# Reading a minibinder's interface with TsaE

The binder covered a loop-rich surface of TsaE, a tRNA threonylcarbamoyladenosine biosynthesis protein from Bacillota, where exposed hydrophobic side chains lay among polar and charged ones. All structures and outcomes here are computed predictions, untested by experiment.

Target sequence: MRIEIHSIEETQALAQAIARLCQNKHVVITLDGDLGAGKTTWTKAFGKALGVTSTINSPTFTILKSYTQGNGQPLHHIDAYRLEGASQDLGFEDCFDEGITVVEWSQFIQDQLPEDRLSLSFEEGIDENRVITMEAKGDVSKSILEGYHD

Starting binder, 64 residues: QLEILLEQIKRMPSPRFPEYKEYLKAELEEIENDPEIPAEEKQQAREVARQIEKVIREAERERQ

Here is the predicted structure of the unmutated complex.
């Protein structure tokens, strides 16, 4: 599914809609695309819609940050940039088994990702324009993506 | 997790260092410009970035 985004508010609205569909589910979401493509904007809005009250930011310098959703379940945020070969030592498997996990630069840990996942690809356009492509694998993530059409 | 990240950087081939430095610079700038991030967290990011730069410089020197 390809979505054209014309403003920061539209990026935020998409994140809020996906967050409502992910409520109380175990979901892995991958965010891929260049810097400035809207991943941070999306992630902040997504976490806020899940009831995270603490500040959400890139985990580049910590690799992994974990937050608490409004329902008490974890939200894990991973930056996998250049972690090929090291991801097993970081305990990411435990993150994938509960709550919701958001993975940036997922190609570097492709072999560690669950089969059931929702993949968002971000492309930067002119000014604030973006293109977000959503793809789903597995029953849970497909159900989420199908619910968004509604 | 920092120790694992620094070990991974030590294994990075030298031609990849310029790309990685640009990535880190952009990420640090995003953190610095975010008014919602506490000053203490910004300071921690700066310190980690310095540690990474030190590891890169040491690796470049050793591979000459």
């Amino acid at each position: 599914m390809r979505i054209e985004i014309h403003s920061i508010e539209e990026t935020q609205a998409l994140a809020q809609a996906i967050a409502r569909l992910c409520q109380n589910k175990h979901v892995v979401i991958t965010l891929d695309g260049d810097l400035g493509a809207g991943k941070t904007t999306w992630t902040k809005a997504f976490g806020k819609a899940l009831g995270v009250t603490s500040t959400i930011n890139s985990p580049t310098f910590t690799i992994l940050k974990s937050y608490t959703q409004g329902n008490g379940q974890p939200l894990h945020h991973i930056d996998a940039y250049r972690l090929e070969g090291a991801s097993q030592d970081l305990g990411f498997e435990d993150c994938f088994d509960e709550g919701i996990t958001v993975v940036e630069w997922s190609q570097f840990i492709q072999d560690q990702l669950p089969e059931d996942r929702l993949s968002l690809s971000f492309e930067e356009g002119i000014d604030e324009n973006r293109v977000i492509t959503m793809e789903a694998k597995g029953d849970v993530s497909k159900s989420i993506l199908e619910g968004y059409h509604d | 997790q920092l120790e694992i990240l620094l070990e991974q950087i030590k294994r990075m081939p030298s031609p990849r260092f310029p790309e990685y430095k640009e990535y880190l610079k952009a990420e640090l700038e995003e953190i610095e410009n975010d008014p919602e991030i506490p000053a203490e967290e910004k300071q921690q990011a700066r310190e980690v970035a310095r540690q990474i730069e030190k590891v890169i410089r040491e690796a470049e020197r050793e591979r000459q």

Binder helix 1 lay against target I63, A86 and L90, while helix 2 ran past target R82, Y81, D79 and T60. Helices 2 and 3 enclosed target F61, and their connecting loop reached target K44, T55 and N57. Each variant was compared with its parent, the best design up to that point.

## 1. E19→K, V48→I

This variant looked like a step backward in predicted binding. In helix 2, E19 had hydrogen-bonded to target Y81 and paired with target R82, which lysine would plausibly repel. Isoleucine also added bulk beside target F61, but no reliable pose emerged to support either explanation.

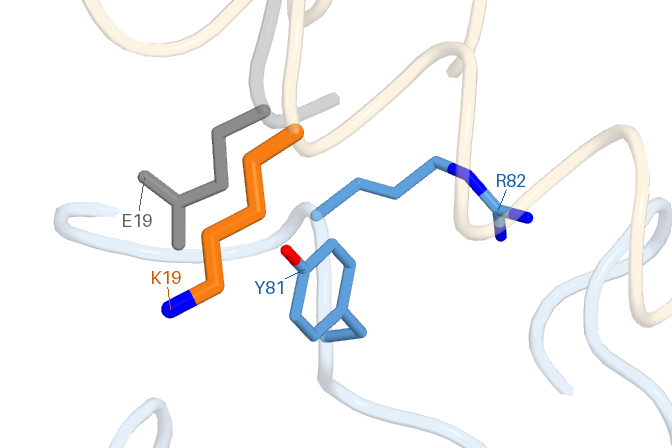
E19→K beside target Y81 and R82, with the old side chain gray, the new one orange and target residues blue. These views use one predicted model apiece and draw its polar contacts as dashes; the discussion ignores those that don't recur across predictions.

## 2. Q1→D, E27→F, A45→L

For the complex, these mutations were predicted to be strongly affinity-reducing. Phenylalanine could not reproduce E27's hydrogen bonds to target S58 and T60, and leucine may have crowded target F61. Q1 had only grazed the target. The new arrangement remained uncertain.

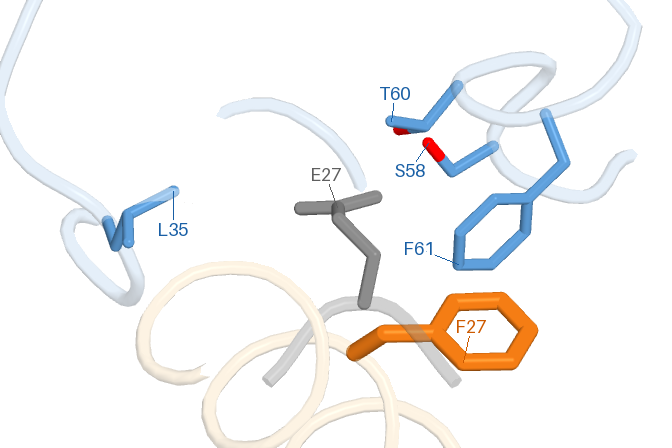
E27→F among target L35, S58, T60 and F61.

## 3. E30→L, E41→R

Introduced into the parent, this pair produced a large loss in modelled binding. E30 had made little contact, whereas E41 in helix 3 had hydrogen-bonded to target N57 and paired with target K65. Charge reversal there was a plausible cause, although the variant could not be placed confidently.

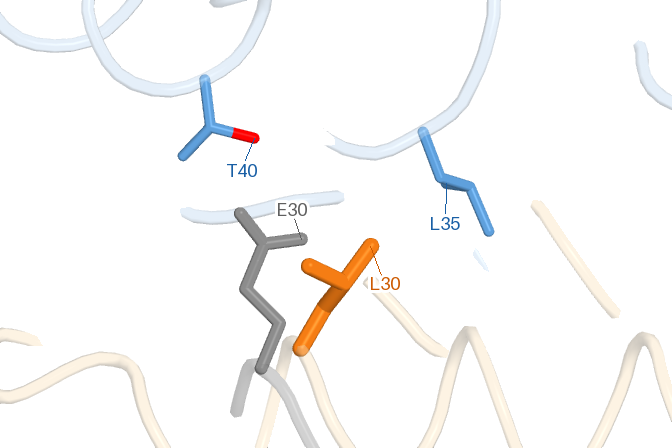
E30→L overlaid on the parent's pose, near target L35 and T40.

## 4. L28→V, I31→M, E36→Y

The prediction was a binder likely looser than its parent. L28 and I31 had both rested on target F61, and reshaping them may have spoiled that fit. Tyrosine also removed the loop charge that paired with target K44. No dependable structure showed the new contacts.

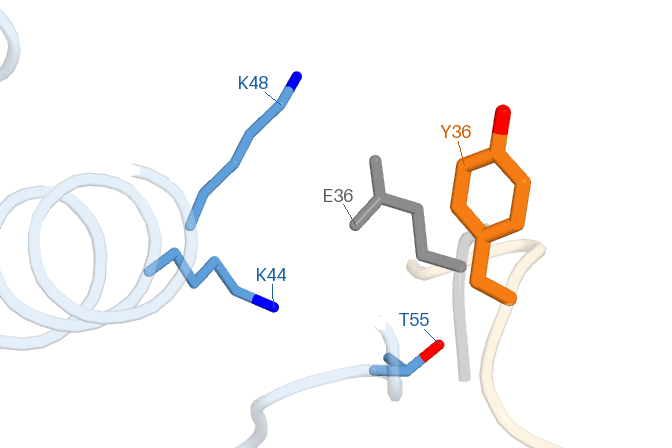
E36→Y near target K44, K48 and T55.

## 5. E27→N, I37→T

With these mutations in place, predicted binding rose. N27 kept the hydrogen bonds to target S58 and T60 while shedding a negative charge near target D79, probably easing repulsion. In the loop, T37 replaced packing against target N57 with a hydrogen bond. Either could have helped, and both were carried forward.

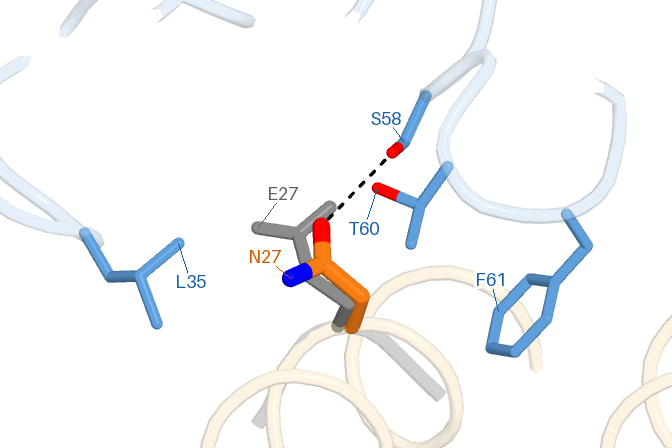
E27→N with target L35, S58, T60 and F61.

## 6. R16→N, Y20→A, E41→D

This variant looked like a long step backward in computed binding. Alanine removed the helix 2 ring that had lain against target Y81 and R82, and R16 had also touched that arginine. The shorter D41 may have struggled to reach target N57 and K65, though the pose was unresolved.

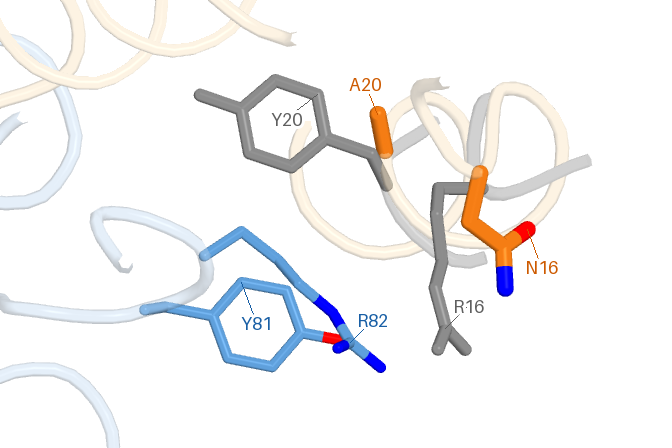
R16→N and Y20→A overlaid on the parent's pose, beside target Y81 and R82.

## 7. E19→D, L24→A, I31→V

In complex with TsaE, this combination was predicted to reduce affinity sharply. All three side chains became shorter: E19 had reached target Y81 and R82, while L24 and I31 had covered target F61. Poorer hydrophobic enclosure was a reasonable inference, without a trustworthy pose to confirm it.

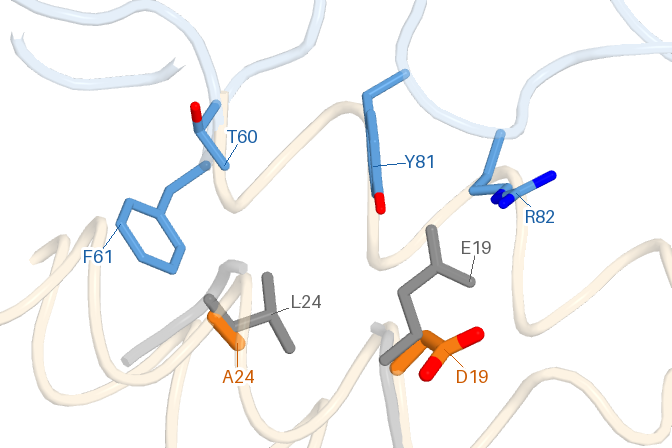
E19→D and L24→A overlaid on the parent's pose, with target T60, F61, Y81 and R82.

## 8. R16→E, E19→D, Y23→H

Added to the parent, these helix 2 mutations produced a gain in predicted binding. E16 removed a positive charge beside target R82, though it lay near target E84. D19 kept the salt bridge to target R82 but lost the hydrogen bond to target Y81. The smaller H23 still hydrogen-bonded to target D79 and touched target Y81 and W105.

Several contacts disappeared, so better charge matching may have outweighed them. All three mutations entered the parent.

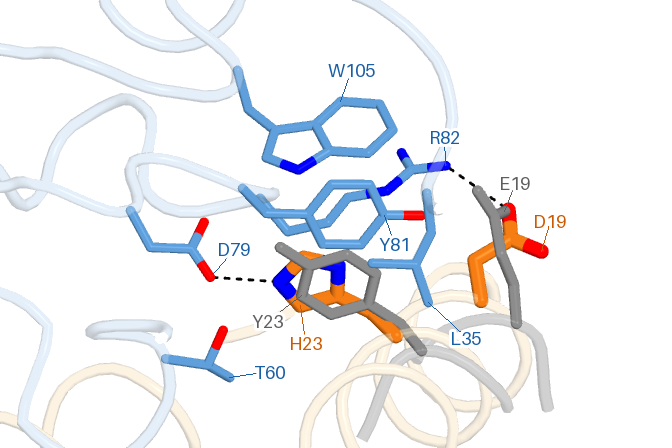
Y23→H and E19→D among target L35, T60, D79, Y81, R82 and W105.

## 9. E16→Y, E36→W

This binder was expected to be far looser than its parent. Aromatic rings replaced two acids facing positive groups: E16 had touched target R82, and E36 had formed salt bridges with target K44 and K48. Lost attraction or excess bulk could have mattered, but the geometry was uncertain.

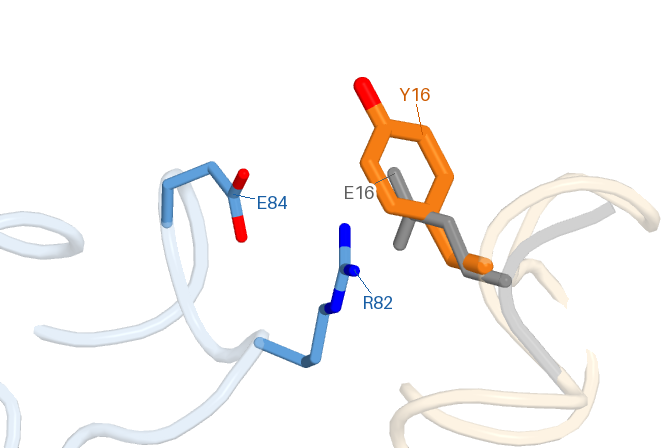
E16→Y overlaid on the parent's pose, near target R82 and E84.

## 10. P15→E, A26→Y

With this pair in helix 2, modelled binding rose. Alanine had touched only target L35, whereas Y26 also covered target G36 and hydrogen-bonded to its backbone. E15 made no lasting contact, though replacing proline might have affected the helix.

Elsewhere, binder Q8 gained a hydrogen bond to the target R82 backbone and binder E22 met target L35, while binder E36 lost its bridge to target K44. Both mutations were kept.

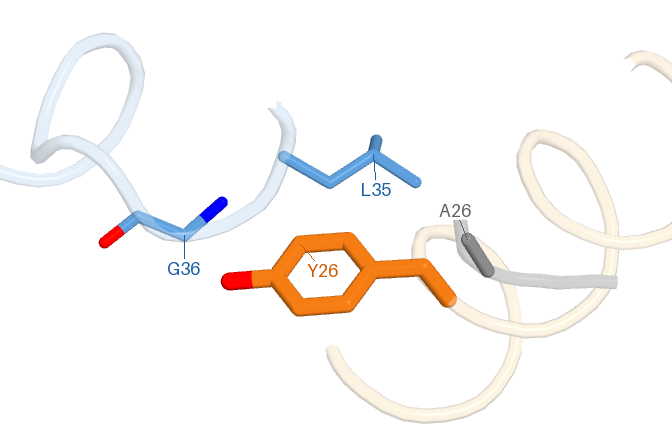
A26→Y beside target L35 and G36.

## 11. Y20→W, E36→H

This variant looked like a setback in predicted binding. W20 lay against target Y81 and R82 as tyrosine had, and H36 kept the backbone hydrogen bond to target T55 while losing its packing there. Contacts were also gained elsewhere, leaving the decline poorly explained.

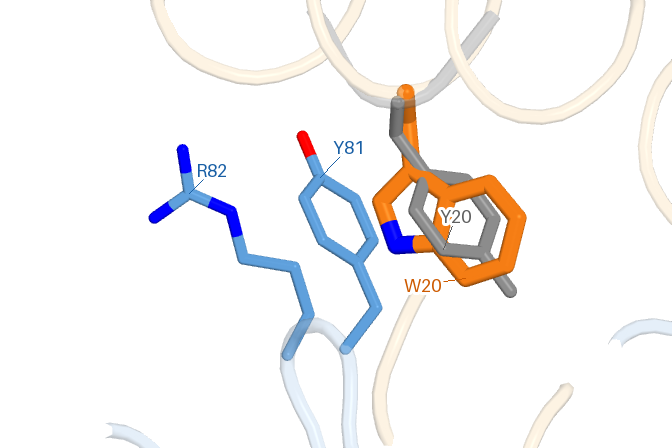
Y20→W against target Y81 and R82.

## 12. H23→Y, N27→S

For the complex, this pair was computed to be affinity-reducing. Y23 added contacts, including hydrogen bonds to target T60 and W105. However, S27 kept only the hydrogen bond to target T60, losing that to target S58, and binder E22 left target L35. Those losses may have outweighed the larger ring's additions.

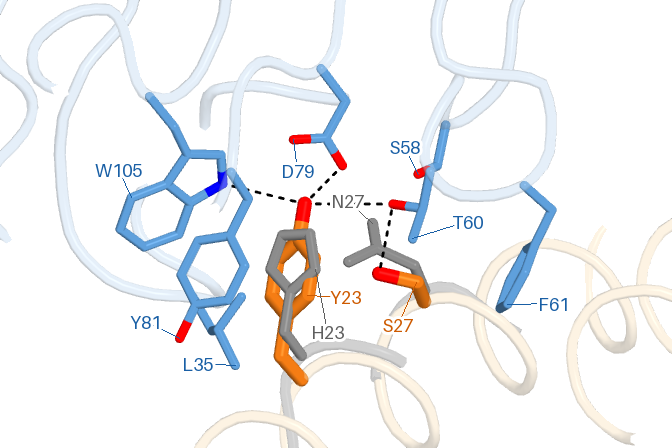
H23→Y and N27→S among target L35, S58, T60, F61, D79, Y81 and W105.

## 13. E7→R, I9→V

Introduced into helix 1 of the parent, these mutations produced a predicted gain in binding. Neither position had engaged the target consistently. R7 now formed a salt bridge with target D89, the likeliest contribution, although an indirect effect of V9 was possible. Nearby, binder R11 gained a hydrogen bond to the target E84 backbone. This variant became the parent.

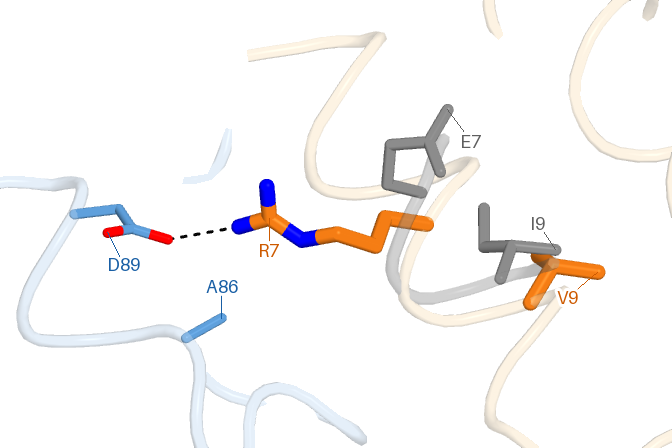
E7→R and I9→V with target A86 and D89.

## 14. Q8→V, H23→V, E41→R

The model indicated a much looser binder than the parent. Valine side chains could not supply Q8's hydrogen bonds to the target backbone at R82 and E84, or H23's to target D79. Arginine again reversed the charge facing target K65. With no convincing pose, the damage could not be localized.

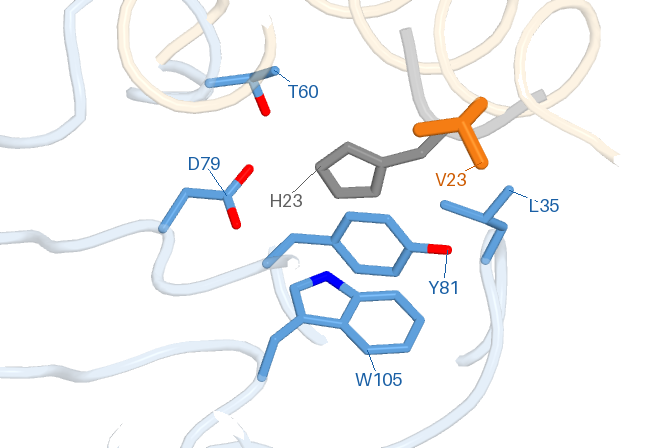
H23→V overlaid on the parent's pose, among target L35, T60, D79, Y81 and W105.

## 15. L5→I, H23→R, E36→D

With these mutations in place, predicted binding fell steeply. R23 formed a salt bridge with target D79, I5 still touched target F61 and I63, and D36 kept the backbone hydrogen bond to target T55. Yet binder Q8, R11 and E16 lost contacts along target R82 to E84, suggesting that the combination disturbed the fit against that loop.

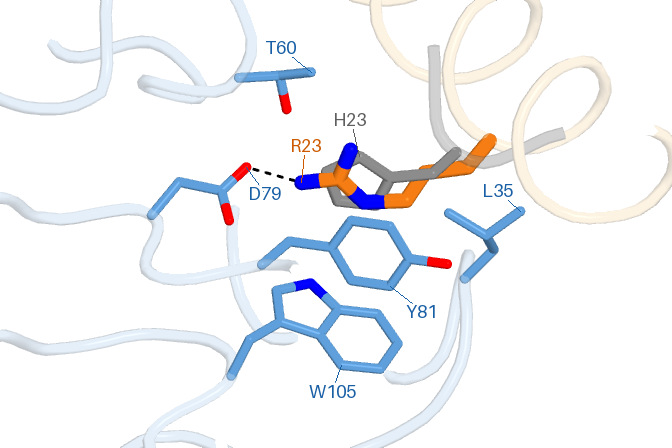
H23→R with target L35, T60, D79, Y81 and W105.

## 16. Q1→S, Y26→F, T37→I

In predicted binding, this variant looked like a wash. S1 gained a hydrogen bond to the target T62 backbone. F26 and I37 provided packing but gave up hydrogen bonds to target G36 and N57, and binder E36 lost its bond to target T55. Gains and losses may have cancelled, and the parent was retained.

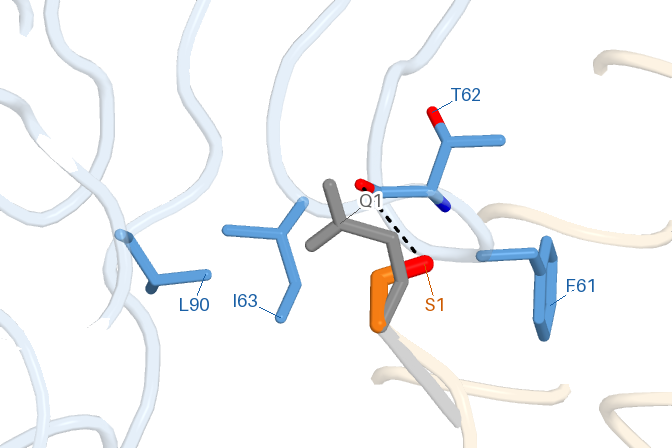
Q1→S near target F61, T62, I63 and L90.

## What the target wants from a binder

The best design was variant 13, predicted to bind far better than the start. It carried E7→R, I9→V, P15→E, R16→E, E19→D, Y23→H, A26→Y, E27→N and I37→T.

Final sequence: QLEILLRQVKRMPSEEFPDYKEHLKYNLEEIENDPETPAEEKQQAREVARQIEKVIREAERERQ

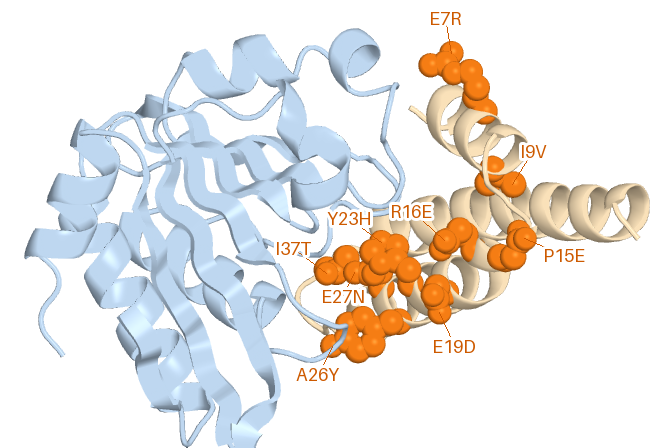
The final complex, with the target pale blue, the binder pale orange and side chains that differ from the start as orange spheres.

Because mutations came in groups, single-position preferences remained inferences. The predictions favored preserving the hydrophobic enclosure of target F61 by binder L5, L24, L28, I31, A45, V48 and A49. They also favored aromatic rings on helix 2, with Y20 against target Y81 and Y26 over target L35 and G36.

At polar sites, the preferred binder residues were hydrogen-bond partners: Q8 for the target backbone, H23 for target D79, N27 for target S58 and T60, and T37 for target N57. The favored charges were complementary, with binder R7 facing target D89, binder E16 facing target R82 and binder E41 facing target K65.

The predictions disfavored combinations that resized the side chains around target F61, put positive charge opposite target R82 or K65, or placed aromatic rings at binder position 36. Extra contacts at one position did not guarantee better predicted binding.